# Mutations in a nanobody designed against ClpS

The target was the ATP-dependent Clp protease adapter protein ClpS from the Rhizobium/Agrobacterium group.

Target sequence: MADDTVIDPKTKSKPKLERPKLYKVILLNDDYTPREFVIMVLKAVFRMSEETGLRVMMTAHRLGSCVVVVCARDIAETKAKEATDLGKEAGFPLMFTTEPEE

Starting nanobody, numbered sequentially: QVQLQESGGGLVQPGGSLRLSCAASGSISSNNLMGWYRQTPGNQRELVATIIFDGHIYYADSLKGRFTISRENAENTVYLQMNSLKPEDTAIYYCKYLAFGWDESYSRYWGQGTQVTVSS

All structures and mutational effects were computed, and none was measured experimentally.

## Y to R at position 58 and R to Y at position 108

Mutating Y to R at position 58 (CDR2) and R to Y at position 108 (CDR3) made the nanobody far less likely to bind, by the model. Y58 had rested on target G91, and R108 had formed a salt bridge with target E89. The mutant could not be placed reliably, and the starting design remained the parent sequence.

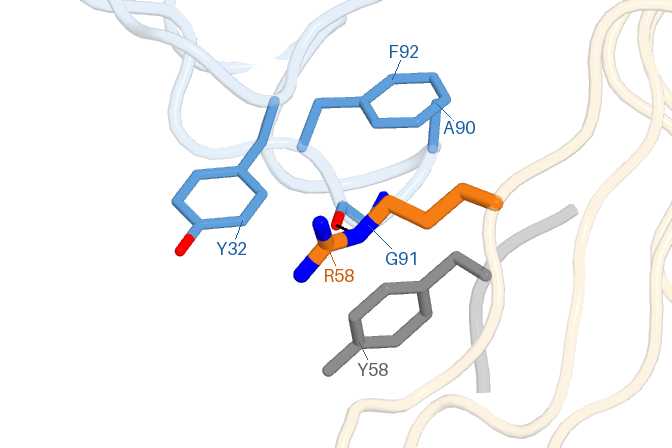
Y to R at position 58 near target A90, G91 and F92, with the old side chain gray, the new one orange and target residues blue. Here and below, any dashes link polar atoms that lie close in one sampled model; the text counts only contacts that most of the models share.

## S to T at position 105 and Y to R at position 106

The CDR3 mutant with S to T at position 105 and Y to R at position 106 was far inferior by the score. Y106 had packed against target E82 and L86 and hydrogen-bonded to E82, whereas neither new residue held a contact. Since S105 had only grazed target A44, losing the tyrosine was the likelier cause.

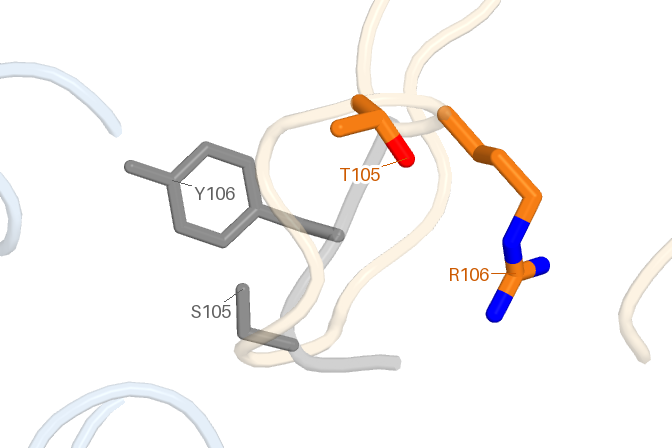
S to T at position 105 and Y to R at position 106, with the old binder laid onto the new pose.

## F to W at position 100

By the model, F to W at position 100 in CDR3 made binding far less likely. F100 had lain against hydrophobic target residues F37, M40 and A44. No dependable pose emerged for the mutant, suggesting that the larger indole did not fit this patch.

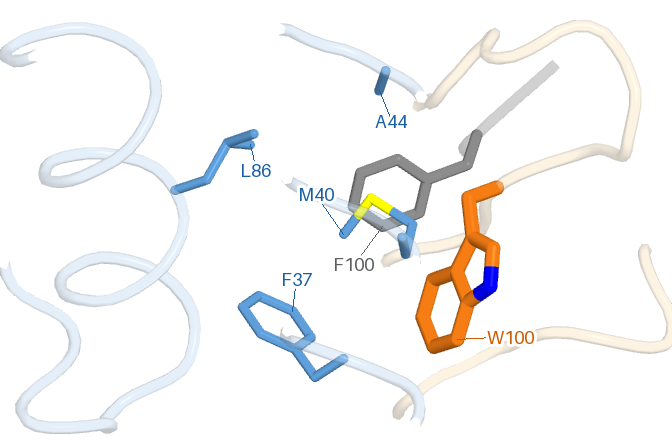
F to W at position 100, with target F37, M40, A44 and L86.

## D to E at position 103

The mutation D to E at position 103 in CDR3 left the score about level and was not kept. Neither acidic residue touched the target consistently. New packing elsewhere, of F100 on target V41 and Y106 on target V45, brought no evident benefit.

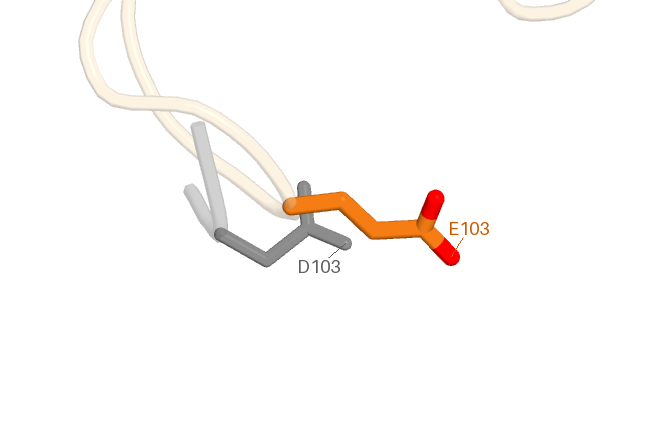
D to E at position 103, with no target residue near enough to show.

## L to I at position 98

The CDR3 mutant with L to I at position 98 was superior by the score and became the parent sequence. Isoleucine kept the contact with target L86 and also reached E89, while F100 gained target L86 and Y58 gained target F92. Branching closer to the backbone may have improved the fit around target L86.

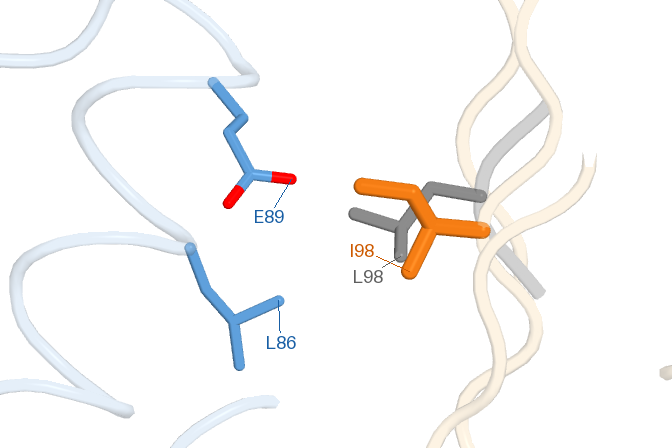
L to I at position 98, beside target L86 and E89.

## S to G at position 105

With S to G at position 105, the nanobody was more likely to bind, by the model, and the mutation was carried forward. Both residues only brushed target A44, and Y58 lost target F92, so the contacts did not explain the gain. Glycine may have permitted a more favorable CDR3 backbone conformation.

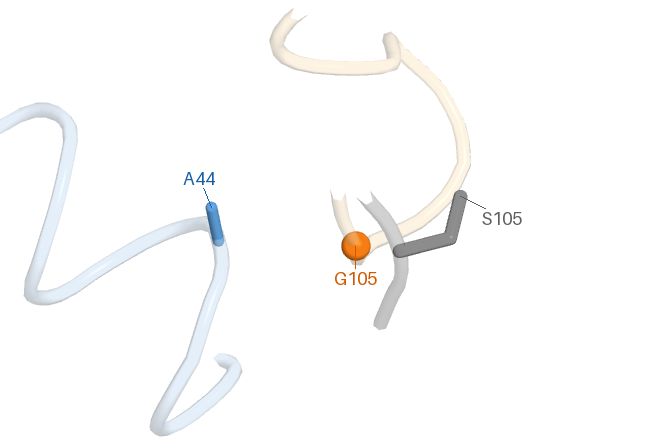
S to G at position 105, next to target A44.

## F to Y at position 53 and G to Q at position 105

Combining F to Y at position 53 (CDR2) with G to Q at position 105 gave an inferior score. Y53 kept target M40 but lost E36, and Q105 still scarcely reached target A44. New salt bridges joined E104 to target K79 and R108 to target E82, but I52 lost target P34 and I98 lost target E89. Giving up the glycine plausibly contributed.

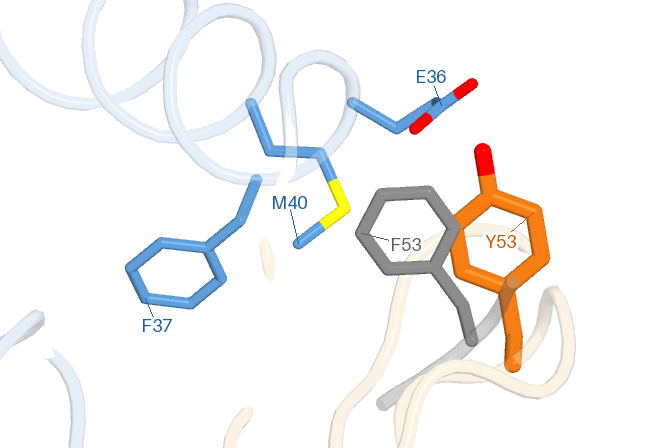
F to Y at position 53, with target E36, F37 and M40.

## Y to H at position 58

The mutant carrying Y to H at position 58 was about as likely to bind as the parent sequence, by the model, and was not adopted. Histidine preserved the packing on target G91 and added a hydrogen bond to its backbone, which perhaps only repaid the cost of displacing water.

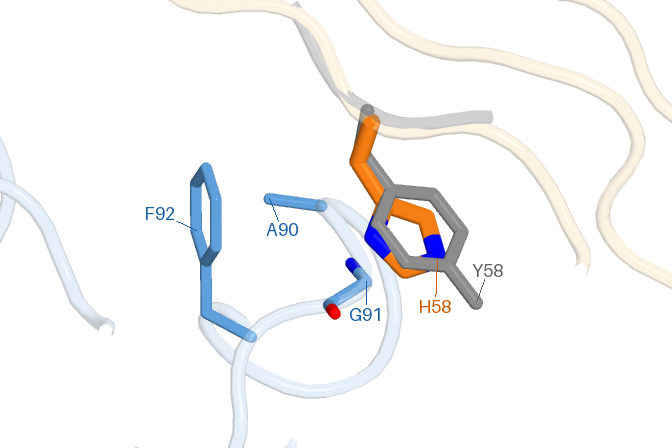
Y to H at position 58, near target A90, G91 and F92.

## I to L at position 52

Changing I to L at position 52 in CDR2 gave a comparable score, and isoleucine stayed. I52 had contacted target P34, F37 and F92, whereas leucine retained only F37. An aliphatic side chain against that ring may have been sufficient.

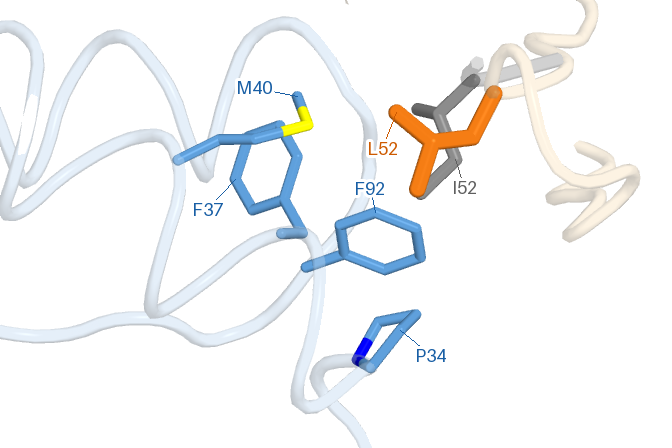
I to L at position 52, among target P34, F37, M40 and F92.

## F to Y at positions 53 and 100

Together, F to Y at position 53 and F to Y at position 100 made binding less likely, by the model. Y53 lost target E36 and M40, while Y100 kept target F37, M40 and L86 but lost A44. Hydrogen bonds from binder Y37 and T50 to the target backbone at E89 and A90 also disappeared. A hydroxyl on the hydrophobic patch may have disturbed the fit, although neither mutation was tested alone.

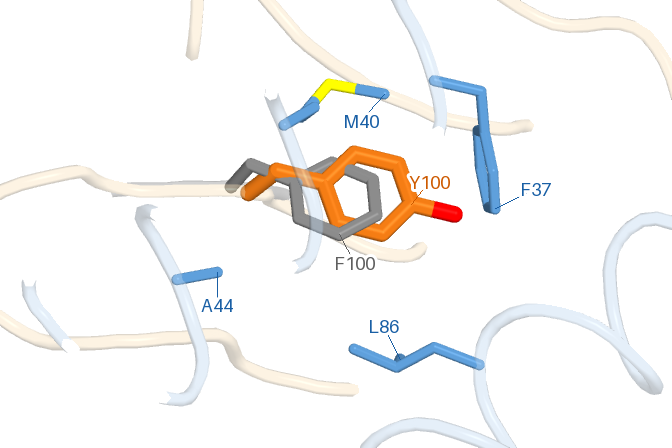
F to Y at position 100, with target F37, M40, A44 and L86.

## F to M at position 53

By the score, F to M at position 53 was roughly neutral, and the parent sequence was unchanged. Methionine gave up the ring's contacts with target E36 and M40, while I52 gained target M40 and lost P34. The aromatic ring therefore appeared dispensable.

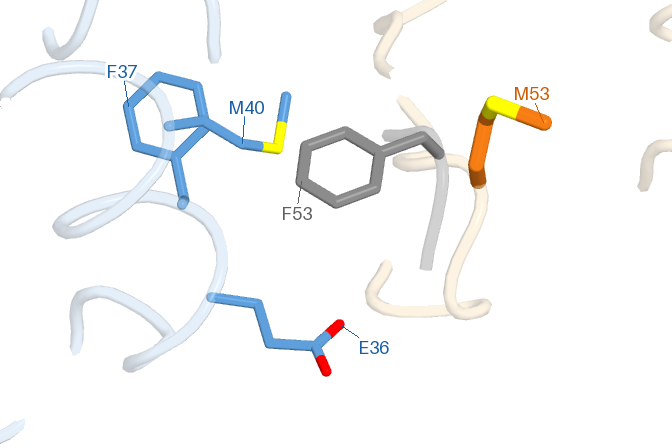
F to M at position 53, near target E36, F37 and M40.

## E to S at position 104

The CDR3 mutation E to S at position 104 made little difference to the score and was not retained. Glutamate had skimmed target A44 and R47, and serine packed against R47. This contact seemed to contribute little.

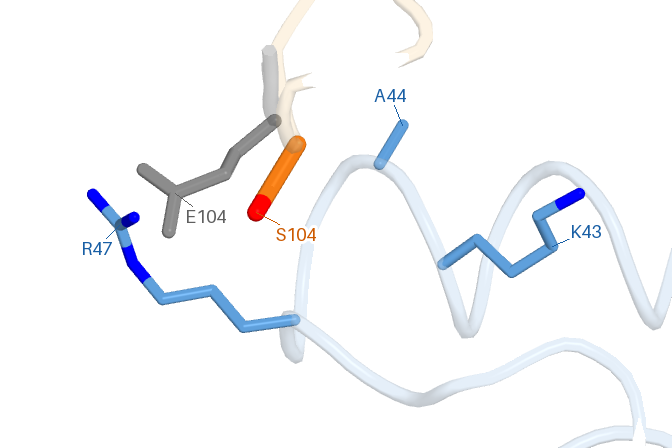
E to S at position 104, with target K43, A44 and R47.

## I to T at position 98

The mutant with I to T at position 98 was far inferior by the score. Isoleucine had packed against target L86 and E89, but threonine hardly reached L86, and CDR2 contacts with target P34 and E36 were also lost. Both residues are β-branched, so the position probably needed nonpolar bulk as well as shape.

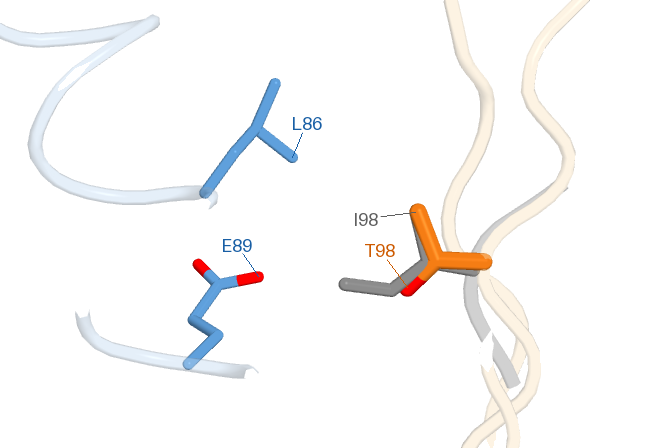
I to T at position 98, beside target L86 and E89.

## K to D at position 96

After mutation of K to D at position 96 in CDR3, the nanobody was far less likely to bind, by the model. K96 had formed a salt bridge with target E89, and the mutant had no trustworthy pose. The charge reversal presumably replaced attraction with repulsion.

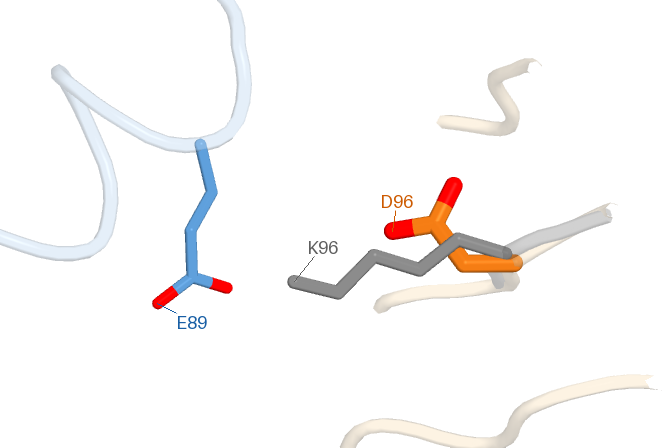
K to D at position 96 near target E89, with the mutant laid onto the earlier design's pose.

## H to W at position 56

The score was far inferior with H to W at position 56 in CDR2. Like histidine, tryptophan lay against target P34, and it added a hydrogen bond to target E36, while I52 lost P34. Neutral mutants had also lost that contact, so the contacts left the large decline unexplained.

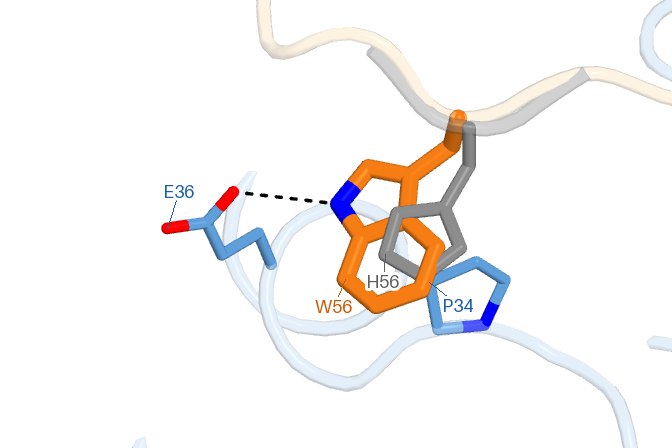
H to W at position 56, with target P34 and E36.

## L to V at position 33, Y to A at position 58 and E to G at position 104

The mutant combining L to V at position 33 (CDR1), Y to A at position 58 and E to G at position 104 was superior by the score and became the parent sequence. V33 kept target A90 and added F37, and A58 kept target G91 and added F92. G104 only brushed target K43, A44 and R47, and I98 lost target E89. Smaller side chains may have let the surfaces settle together, but no single mutation could be credited.

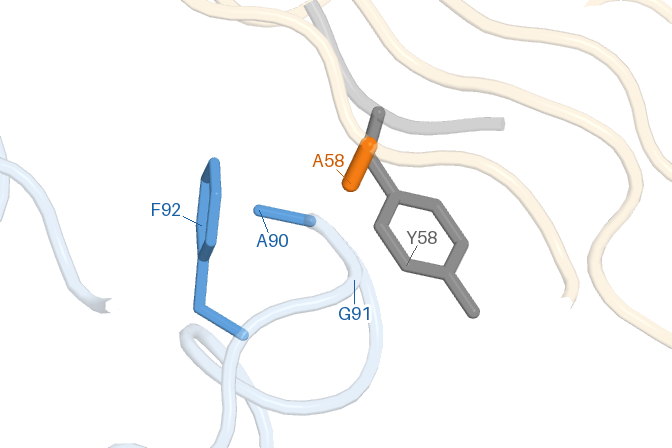
Y to A at position 58, near target A90, G91 and F92.

## I to T at position 52, F to A at position 100 and Y to R at position 106

Introducing I to T at position 52, F to A at position 100 and Y to R at position 106 made binding far less likely, by the model. The pose shifted, with T52 losing target P34 and F37 and A100 losing target F37 and M40. T52 hydrogen-bonded to target E36 and R106 formed a salt bridge with target E82, but these polar contacts apparently could not replace the hydrophobic packing.

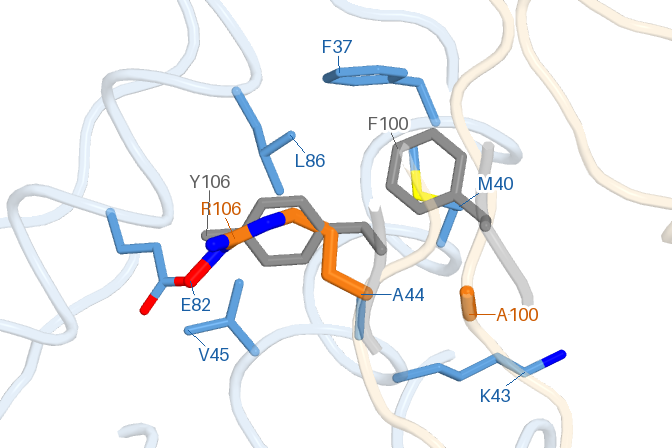
F to A at position 100 and Y to R at position 106, with target residues including F37, M40, A44, E82 and L86.

## F to V at position 53 and W to E at position 102

With F to V at position 53 and W to E at position 102 (CDR3), the nanobody was more likely to bind, by the model, and both mutations were kept. V53 relinquished target E36, F37 and M40, while I52 gained target M40 and F100 gained target V41. W102 had made no stable contact, whereas E102 formed a salt bridge with target K43. That bridge may have outweighed repulsion from nearby target E50, although its effect was not isolated.

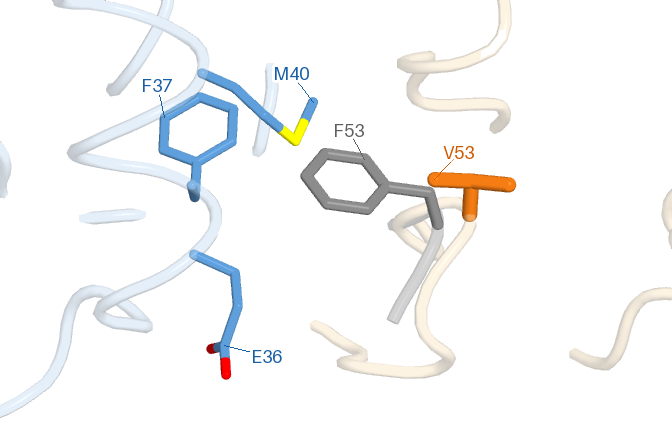
F to V at position 53, with target E36, F37 and M40.

## G to S at position 105

The reversion of G to S at position 105 was inferior by the score, so glycine stayed. In this parent sequence, G105 had made a backbone-to-backbone hydrogen bond with target A44. Serine merely grazed A44, and the bridge from binder E102 to target K43 was lost, again suggesting a loop conformation that favored glycine.

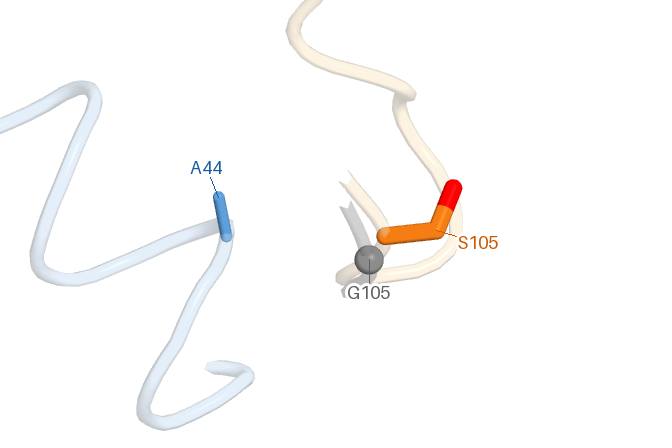
G to S at position 105, next to target A44.

## The resulting design and the preferences of ClpS

The best design was far superior to the starting nanobody by the score and carried V33, V53, A58, I98, E102, G104 and G105.

Final sequence: QVQLQESGGGLVQPGGSLRLSCAASGSISSNNVMGWYRQTPGNQRELVATIIVDGHIAYADSLKGRFTISRENAENTVYLQMNSLKPEDTAIYYCKYIAFGEDGGYSRYWGQGTQVTVSS

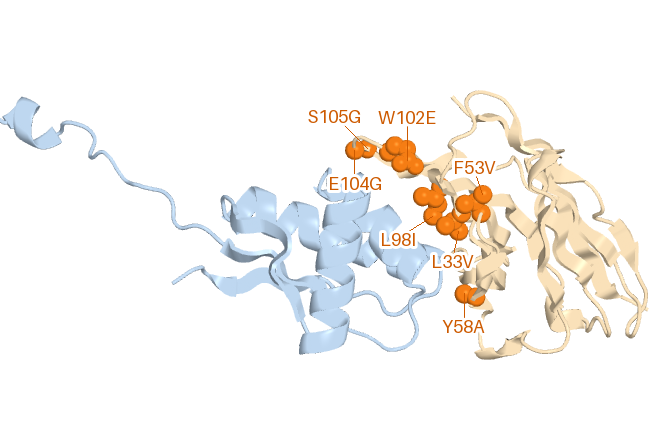
The whole final complex, with the target pale blue, the binder pale orange and side chains that differ from the start as orange spheres.

The final interface was modelled with confidence, and the predictions favored closely fitted hydrophobic side chains over target F37, M40, V41, A44 and L86. Binder F100 covered this patch, supported by V33 and by I52, where leucine was tolerated. Position 98 did best with isoleucine, although it was not among the final contacts. Y106 combined packing on target V45 and L86 with a hydrogen bond to target E82.

Around this core, the favored designs kept the positive charges of K96 and R108 at target E89, along with hydrogen bonds from Y37 and T50 to the target backbone. Glycine was preferred at position 105. Smaller residues at positions 33, 53, 58 and 104, and an acid at position 102 facing target K43, improved the score in combinations that left their separate contributions unknown.

The predictions argued against tryptophan at positions 56 and 100, threonine at position 98 and aspartate at position 96. They also disfavored combinations that replaced F100, Y106 or R108, even when new hydrogen bonds or salt bridges formed in exchange.